A nanobody against a DUF3764 protein: reading one interface edit by edit

The target is a DUF3764 domain-containing protein from Rhodobacterales, and the binder is a nanobody, a single antibody domain that reaches its target mostly through three loops, CDR1, CDR2 and CDR3. The site poses a mixed chemical problem. Much of it is greasy helix surface, which rewards well-fitted hydrophobic side chains, but acidic residues are scattered through it, and nearby lies a stretch of exposed backbone that wants hydrogen-bonding partners. A good binder has to satisfy all three at once.

Target sequence: MKTQVMTFNISNTFEEWVESFDSHRELQAAAGMMPLFRGPHEDDPQKVCVVIQVEDDAKLAAFMAENEASILESGHLLHTTESNTYL

Starting nanobody sequence: QVQLQESGGGLVQAGGSLRLSCAASGNLDGILIIGWYRQAPGKEREFVAGIAEGVTEYADSVKGRFTISRDNAKNTVYLQMNSLKPEDTAVYYCAALNLLTGERYWGQGTQVTVSS

Co-folded model of the target and the binder:
């Protein structure tokens, strides 16, 4: 079990992004992923933090590859992603 | 470990074109996006273009002029730069982001100089 802390910029409003993110809850659970936190930076609503527990790195990678188009459509600017993993 | 090798830089007149190549090797598992950044003297490195499995991203300053593409058989990413301007003068770096490790891998850079 690993915890990933991700930050990234979005091109949509936070409301639009969070609706899309929350709509993936069942797919995330099926992939062994559990969101612990999602929220905007206090001074910049276009900067988002996600904290997510992950059973397996391979399942995370597969989830990202399978949902890449919907993730980009949510406004997630892929090149801005920073990721740190904790045990 | 990912290794990135850029090529294709050079000197070109304004309005001209160049094509940059980035050959990627090593363990590509977990790579979210491969792309190009650039750095002009005295300025911060800035994003130019990136390509993931099925999507592309572009900085606003290059949309409509630059095209990123990928040859999966060669593990090579290309940046076609058209309608070049003197403000495109920079060192261009290939970069890859691994989502699983959080690491960004960088090439050595290739100089692009656009003369007026």
């Amino acid at each position: 079990m690993k915890t990933q802390v991700m930050t990234f910029n979005i091109s949509n409003t936070f409301e639009e992004w969070v609706e899309s993110f929350d709509s993936h809850r069942e797919l995330q659970a099926a992939a062994g992923m559990m969101p612990l936190f999602r929220g905007p930076h206090e001074d910049d609503p276009q900067k988002v933090c996600v904290v997510i527990q992950v059973e397996d790195d391979a399942k995370l990678a597969a989830f990202m590859a399978e949902n890449e188009a919907s993730i980009l459509e949510s406004g997630h600017l892929l090149h801005t992603t920073e990721s740190n993993t904790y045990l | 470990q990912v290794q990135l090798q850029e090529s294709g830089g050079g000197l070109v007149q304004a309005g001209g074109s160049l094509r940059l190549s980035c050959a990627a090797s090593g363990n590509l598992d977990g790579i979210l996006i491969i792309g190009w950044y650039r750095q002009a003297p005295g300025k911060e490195r800035e994003f130019v273009a990136g390509i993931a499995e099925g999507v592309t991203e572009y900085a606003d300053s290059v949309k409509g002029r630059f095209t990123i593409s990928r040859d999966n058989a060669k593990n090579t990413v290309y940046l076609q730069m058209n309608s070049l301007k003197p403000e495109d003068t920079a060192v261009y770096y290939c970069a890859a982001l691994n989502l699983l490790t959080g690491e960004r891998y960088w090439g050595q850079g290739t100089q692009v100089t656009v003369s007026s």

Numbering simply counts along each chain as shown, so it is not a standard antibody scheme. On the target, Leu60, Ala61, Met64 and Leu72 supply much of the grease, Asp57, Glu68 and Glu82 supply negative charge, and the stretch from Leu78 to Thr81 offers backbone. In the starting model, binder CDR1 and CDR3 cover the greasy helix, CDR2 sits by Glu68, and Glu57 and Arg104 reach the exposed backbone.

The structures are modelled, and every change in binding reported here is predicted rather than measured. Each trial is compared with the reference, the best design so far, which at first is the starting nanobody.

Trial 1. Say whether I33S in CDR1, together with L99Y and L100I in CDR3, hurts or helps the binder's predicted binding to the target.

Prediction: Hurts, plainly; the reference stays. Ile33 touches target Leu78 and His79, while Ser33 keeps only Leu78. Tyr99 gains a hydrogen bond to the backbone of Leu78 but gives up Leu99's contacts with Leu60 and Met64. Ile100 loses Leu60, though its backbone gains a bond to Thr85. A likely reason is lost hydrophobic contact, but the three edits can't be separated.

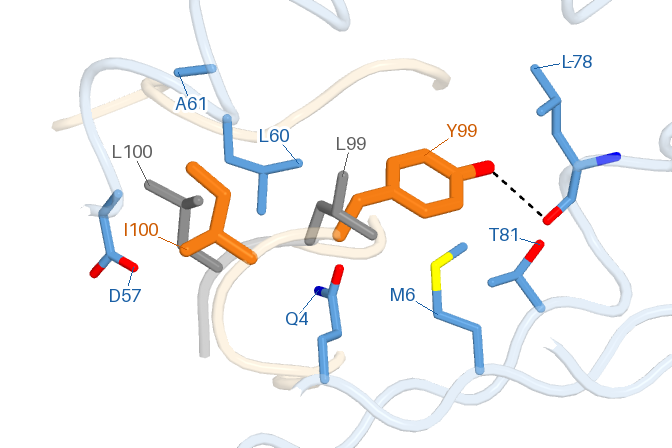
Close-up of L99Y and L100I with the old side chains in gray, the new ones in orange, and target residues including Leu60, Ala61 and Leu78 in blue. Dashes in these pictures mark polar contacts in a single prediction; only those that persist from model to model count as bonds in the text.

Trial 2. Is predicted binding to the target enhanced by the variant carrying L32N in CDR1, E57Q in CDR2 and L99N in CDR3?

Prediction: No, greatly diminished; the reference stays. In the reference, Leu32 rests against Met64 and Leu99 against Leu60 and Met64. Glu57 touches Leu72, Leu77 and Leu78, and hydrogen-bonds to His79 and to the backbone of Leu78 and His79. The model finds no dependable placement for the three new residues. Two greasy side chains become polar and a charge disappears, which probably suits this surface poorly, but no single edit can be blamed.

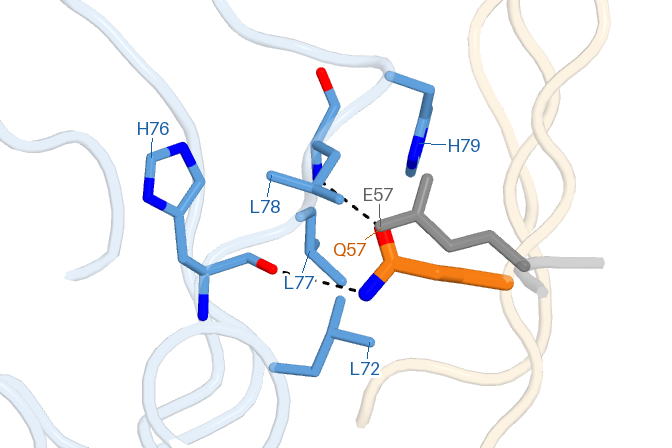
Close-up of E57Q beside target residues Leu72, Leu77, Leu78 and His79.

Trial 3. Classify the effect of E53G in CDR2 with G102Q and R104S in CDR3 on predicted binding to the target as increased, decreased, or unchanged.

Prediction: Decreased, by a wide margin; the reference stays. Arg104 forms a salt bridge with target Glu82 and hydrogen-bonds to the backbone of His79 and Thr81. Glu53 bonds to Glu68 through its own backbone, and Gly102 lies only at the edge of Ser83. None of the replacements settles into a reliable position. Serine has no positive charge to pair with Glu82, a plausible cause, though the other two edits may contribute.

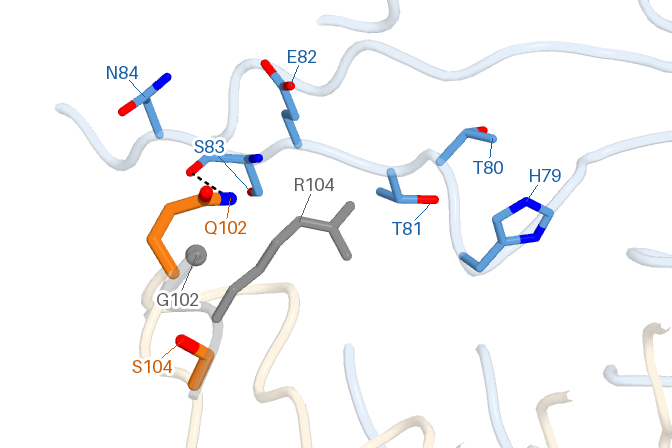
Close-up of R104S and G102Q near target residues His79, Thr81, Glu82 and Ser83.

Trial 4. Does the CDR2 trio A52L, V55T and E57D hurt or help the binder's predicted binding to the target?

Prediction: Hurts, severely; the reference stays. Ala52 and Val55 both lie against Glu68, with Val55 also touching Leu72, and Glu57 makes its contacts and hydrogen bonds around Leu78 and His79. The variant's interface can't be placed with any certainty. Aspartate keeps the charge of Glu57 on a shorter side chain, so reach may matter, but the larger Leu52 and the more polar Thr55 arrive at the same time.

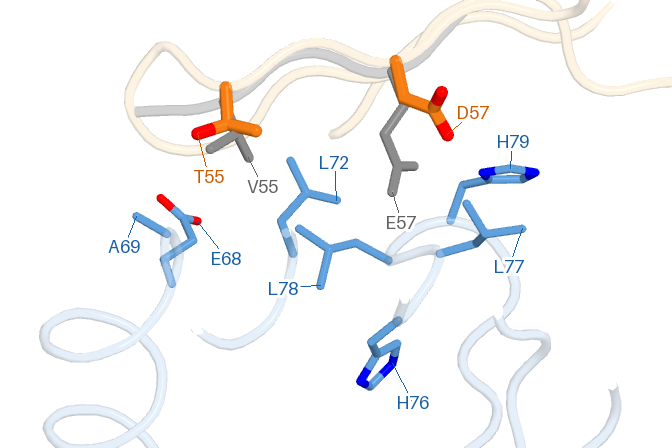
Close-up of E57D and V55T, with the variant laid onto the earlier design's pose, near target residues Glu68, Leu72, Leu78 and His79.

Trial 5. Is predicted binding to the target enhanced when L32F in CDR1, E57G in CDR2 and G102D in CDR3 are combined?

Prediction: No, greatly diminished; the reference stays. Leu32 touches Met64, Gly102 sits at the fringe of Ser83, and Glu57 holds the Leu78 and His79 region. The new residues have no trustworthy pose. Glycine has no side chain with which to replace Glu57's hydrogen bonds, which likely costs something, yet the combination leaves each edit's share unknown.

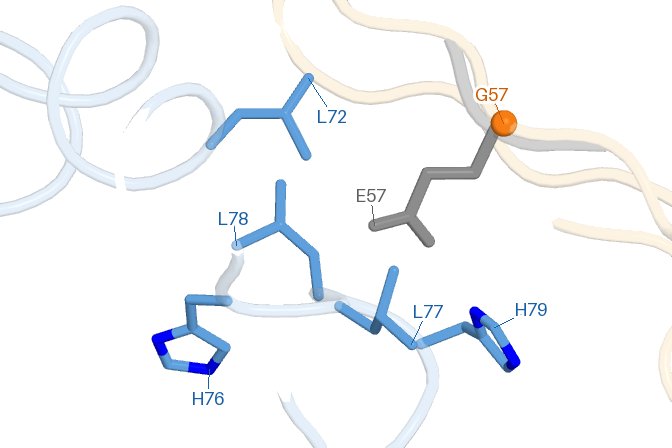
Close-up of E57G, with the variant laid onto the earlier design's pose, near target residues Leu72, Leu77, Leu78 and His79.

Trial 6. Classify the effect of R104Y, a single edit in CDR3, on predicted binding to the target as increased, decreased, or unchanged.

Prediction: Decreased, by a wide margin; the reference stays. Here Arg104 is tested alone. It pairs with Glu82 and hydrogen-bonds to the backbone of His79 and Thr81, whereas Tyr104 has no well-defined placement. Tyrosine can hydrogen-bond but carries no positive charge, so the lost salt bridge is a reasonable explanation.

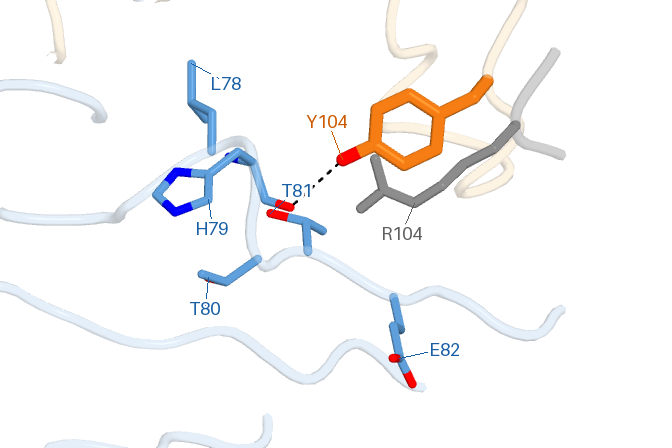
Close-up of R104Y near target residues His79, Thr81 and Glu82.

Trial 7. Say whether the CDR3 edits L97M, L100V and G102R, made together, hurt or help predicted binding to the target.

Prediction: Hurt, severely; the reference stays. Leu97 touches Thr81, Leu100 touches Asp57, Leu60 and Ala61, and Gly102 skirts Ser83. The model can't position any of the replacements reliably. Valine is smaller than leucine and may fill less of the greasy patch, while arginine puts a large charged side chain where there was none. Which edit matters most is unresolved.

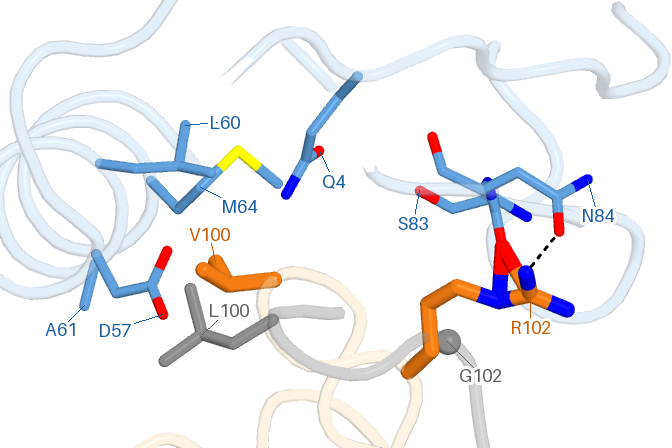
Close-up of L100V and G102R near target residues Asp57, Leu60, Ala61 and Ser83.

Trial 8. Is predicted binding to the target enhanced by the CDR3 variant L99K?

Prediction: No, greatly diminished; the reference stays. Leu99 lies against Leu60 and Met64 while its backbone hydrogen-bonds to Gln4 and Ser83. Lys99 has no settled pose. This edit stands alone, and the likely trouble is a charged side chain facing a hydrophobic patch.

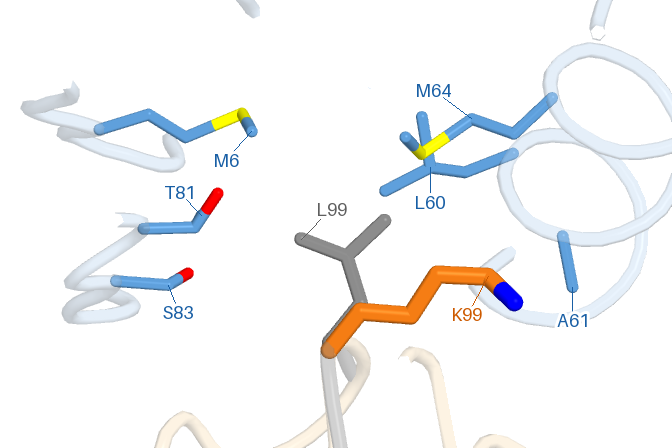
Close-up of L99K near target residues Leu60, Ala61 and Met64.

Trial 9. Classify the effect of L97Y, in CDR3, on predicted binding to the target as increased, decreased, or unchanged.

Prediction: Increased, so L97Y is carried into the new reference. Leu97 touches only Thr81. Tyr97 keeps that contact, adds Glu82, and hydrogen-bonds to the backbone of Ser83; Leu32 also gains Thr81. There is a price, since Arg104 loses its hydrogen bonds to the backbone of His79 and Thr81. The larger, partly polar side chain may repay that loss.

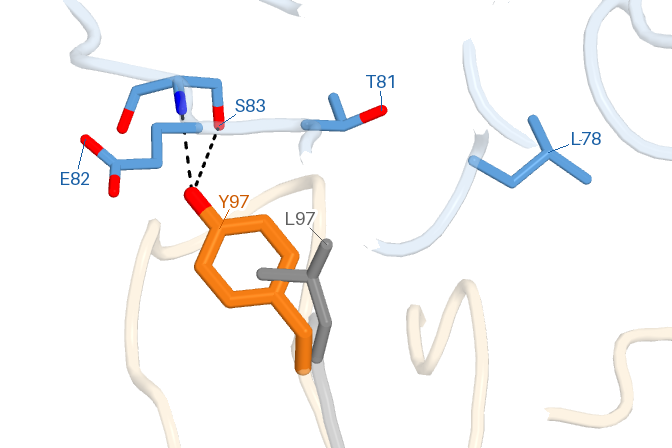
Close-up of L97Y near target residues Thr81, Glu82 and Ser83.

Trial 10. Does G54T, in CDR2, hurt or help the binder's predicted binding to the target?

Prediction: Helps, and G54T joins L97Y in the reference. Gly54 hydrogen-bonds to Glu68 through its backbone only. Thr54 keeps that bond and adds one from its side chain. A small polar group beside an acidic residue is a natural match, and probably accounts for the gain.

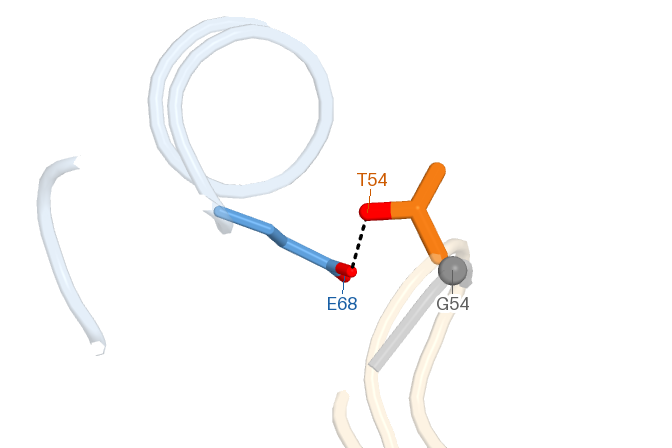
Close-up of G54T beside target residue Glu68.

Trial 11. Is predicted binding to the target enhanced by V55T in CDR2 with Y97L and T101S in CDR3?

Prediction: No, diminished; the reference keeps Val55, Tyr97 and Thr101. Thr55 makes the same contacts as Val55, with Glu68 and Leu72. Leu97 gives up Glu82 and the hydrogen bond to Ser83's backbone, and Ser101 only skims Ser83. Arg104 does regain its bond to the backbone of His79. Losing tyrosine's polar contact may explain the drop, but the edits are not isolated.

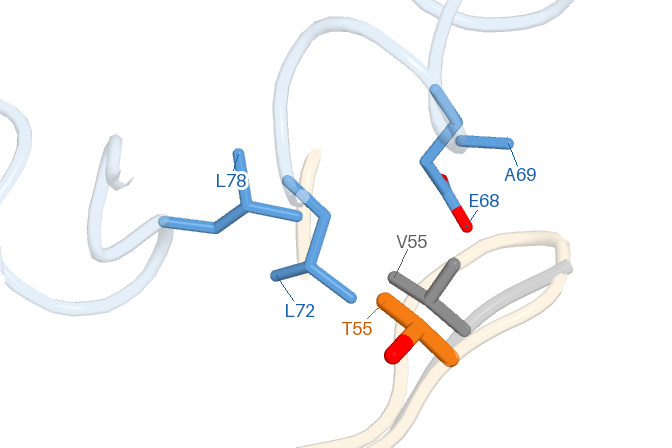
Close-up of V55T near target residues Glu68, Ala69 and Leu72.

Trial 12. Classify the effect of L32F, in CDR1, on predicted binding to the target as increased, decreased, or unchanged.

Prediction: Unchanged, so Leu32 stays in the reference. Leu32 touches Thr81, while Phe32 turns to Met64 and Leu78. Elsewhere Val55 gains Ala69, but Glu57 loses Leu77, and Leu99 loses Leu60 and its backbone bond to Ser83. One hydrophobic side chain replaces another, and the gains and losses seem to balance. L32F also appeared in trial 5, and this result makes it a less likely main cause of that large drop.

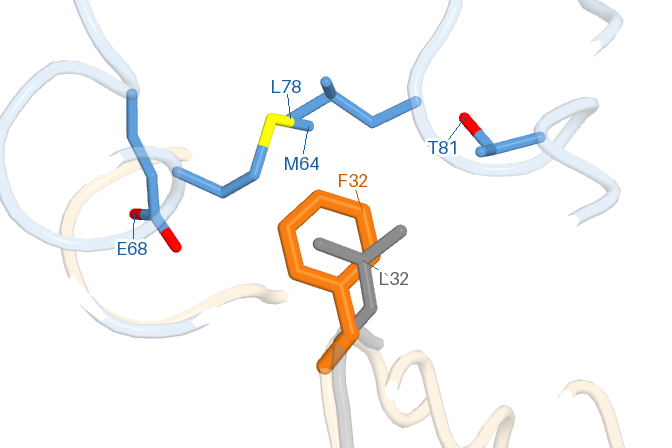
Close-up of L32F near target residues Met64, Leu78 and Thr81.

Trial 13. Say whether T101S, in CDR3, hurts or helps the binder's predicted binding to the target.

Prediction: Neither; Thr101 stays in the reference. Neither residue makes a lasting contact with the target, and the two are chemically close, so little change is unsurprising.

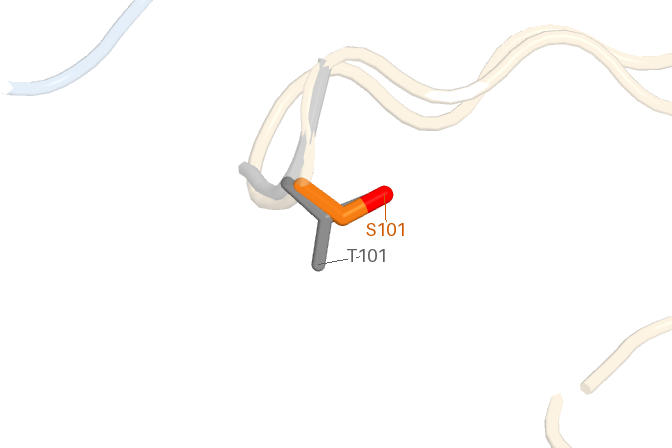
Close-up of T101S, with no target residue close enough to be drawn.

Trial 14. Is predicted binding to the target enhanced by G30F in CDR1, V55T in CDR2 and Y97L in CDR3 together?

Prediction: Yes, enhanced; all three edits enter the reference, which also keeps G54T. Gly30 has no stable target contact, whereas Phe30 covers Asp57 and Ala61. Thr55 keeps Val55's contacts and adds a side-chain hydrogen bond to Glu68. Leu97, the starting residue restored, again touches only Thr81. Trial 11 paired V55T and Y97L with T101S and fared worse, so Phe30's added hydrophobic surface is the likeliest source of the gain, though not a proven one.

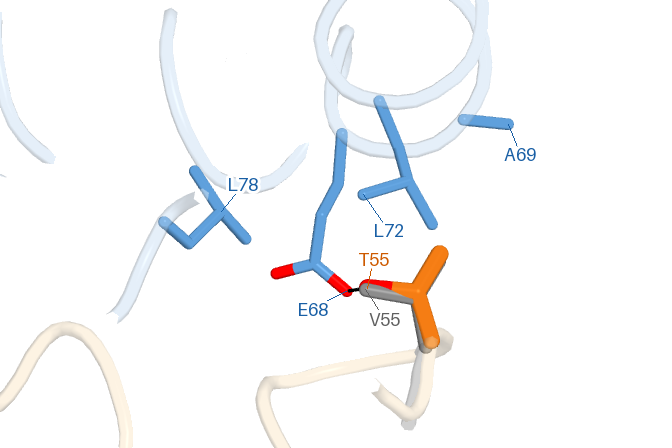
Close-up of V55T near target residues Glu68, Ala69 and Leu72.

Trial 15. Classify the effect of T101S, in CDR3, on predicted binding to the target as increased, decreased, or unchanged, now that the reference is different.

Prediction: Unchanged; Thr101 stays. Both threonine and serine graze Ser83 and Asn84 without a firm contact, so the swap has little to disturb.

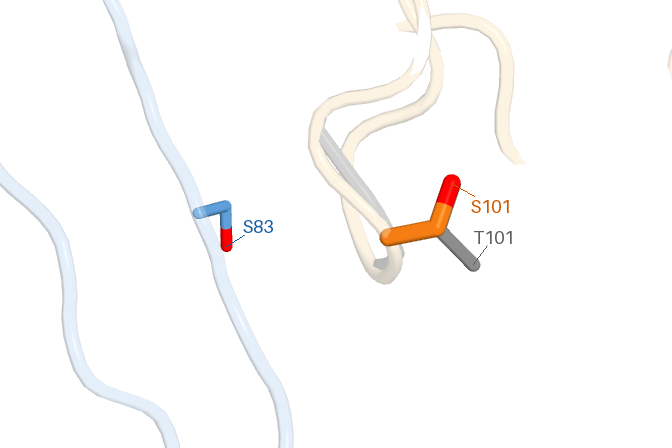
Close-up of T101S near target residue Ser83.

Trial 16. Does L100F, in CDR3, hurt or help the binder's predicted binding to the target?

Prediction: Hurts, severely; Leu100 stays. Leu100 touches Asp57, and its backbone hydrogen-bonds to Gln4 and Thr85. Phe100 gains Leu60 and Ala61 but loses the bond to Gln4, while Gly102 gains a backbone bond to Ser83. On paper that is hardly a poor exchange, so the contacts don't explain so large a drop.

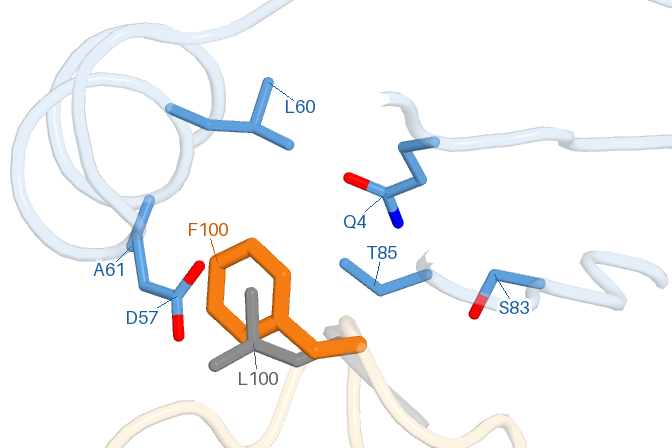
Close-up of L100F near target residues Gln4, Asp57, Leu60 and Ala61.

Trial 17. Is predicted binding to the target enhanced by the CDR1 variant I33F?

Prediction: No, diminished; Ile33 stays. Phe33 touches the same residues as Ile33, Leu78 and His79, but neighboring Leu32 loses Leu78. The larger ring may disturb that neighbor, though the contacts give only a thin explanation.

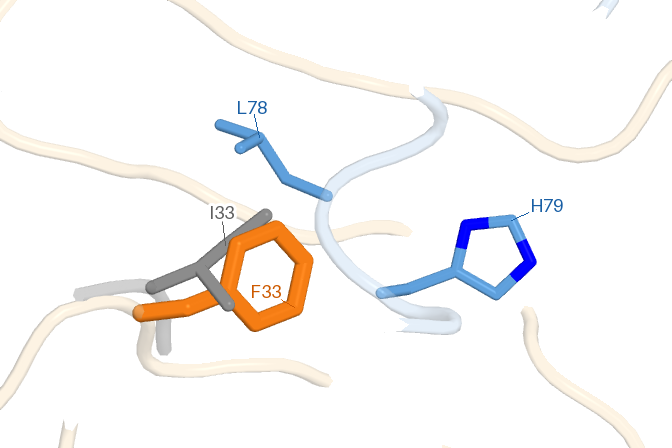
Close-up of I33F near target residues Leu78 and His79.

Trial 18. Classify the effect of E53W and T55M in CDR2 with L99I in CDR3 on predicted binding to the target as increased, decreased, or unchanged.

Prediction: Decreased, by a wide margin; the reference stays. Trp53 keeps Ala65 and adds contact with Glu68. Met55 loses Thr55's side-chain hydrogen bond to Glu68, as expected of a nonpolar side chain. Ile99 keeps its backbone bonds to Gln4 and Ser83 but loses Leu60, Ala61 and Met64. Both losses may matter, and the trial can't divide the blame.

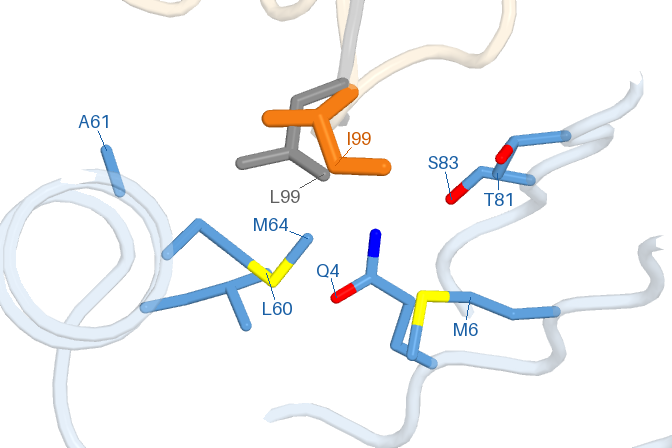
Close-up of L99I near target residues Leu60, Ala61 and Met64.

Trial 19. Say whether F30N, in CDR1, hurts or helps the binder's predicted binding to the target.

Prediction: Hurts, severely; Phe30 stays. Phe30 covers Asp57 and Ala61, while Asn30 only brushes Ala61. Thr55 also loses its side-chain bond to Glu68, Leu99 loses Leu60, and Gly102 loses its backbone bond with Ser83. A small polar side chain can't replace the aromatic ring's hydrophobic surface, which probably accounts for part of the drop.

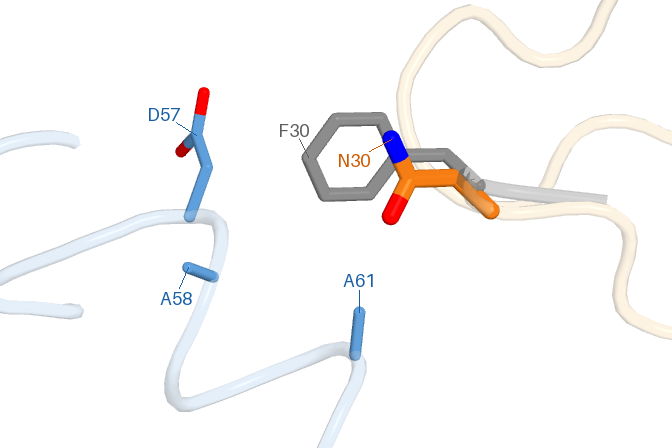
Close-up of F30N near target residues Asp57, Ala58 and Ala61.

The overall best is therefore the reference set in trial 14. It differs from the starting nanobody by G30F, G54T and V55T, with Leu97 back to its original identity, and it is predicted to bind far better than the start.

Final nanobody sequence: QVQLQESGGGLVQAGGSLRLSCAASGNLDFILIIGWYRQAPGKEREFVAGIAETTTEYADSVKGRFTISRDNAKNTVYLQMNSLKPEDTAVYYCAALNLLTGERYWGQGTQVTVSS

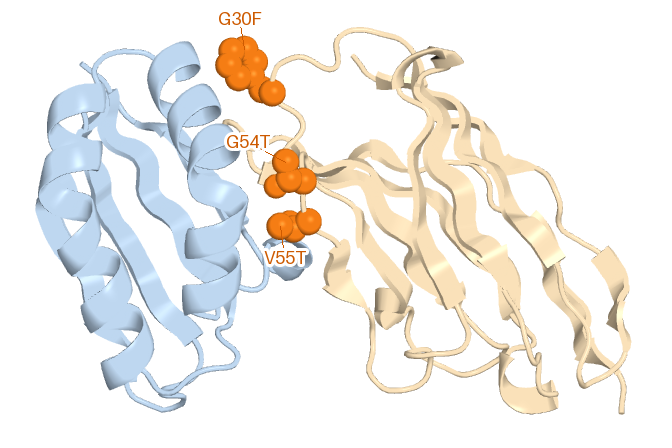
The whole final complex, with the target in pale blue, the binder in pale orange, and the side chains that differ from the start as orange spheres.

What does this target want from a binder? The predictions favor hydrophobic side chains over the helix around Asp57, Leu60, Ala61 and Met64. Position 30 favors phenylalanine over asparagine, and its gain over glycine is likely but came in company. Position 99 favors leucine: lysine alone is predicted to be far worse, and tyrosine, asparagine and isoleucine all appeared in losing combinations. Position 100 also favors leucine, since phenylalanine alone fares far worse, while isoleucine and valine were tried only alongside other edits. More grease is not automatically better.

Beside Glu68, small hydroxyl side chains look useful. Thr54 has clear support from its own trial; Thr55 is plausible but was never tested alone. Near Leu78 and His79, position 33 favors isoleucine over phenylalanine, and serine lost only as part of a group. Position 32 accepts leucine or phenylalanine about equally.

Arg104 is the clearest polar anchor, bridging to Glu82, and replacing it with tyrosine alone is predicted to be very costly. Glu57 looks similarly valuable, because every combination that changed it did far worse, but no trial isolates it. The same caution applies to Gly102, where larger residues appeared only in losing groups. Position 97 stays open: tyrosine helped alone, yet leucine sits in the best design. Position 101 hardly matters between threonine and serine.

The predictions favor keeping Arg104, Leu99 and Leu100, placing an aromatic ring at 30 and a threonine at 54, and avoiding charge or small polar groups against the greasy helix.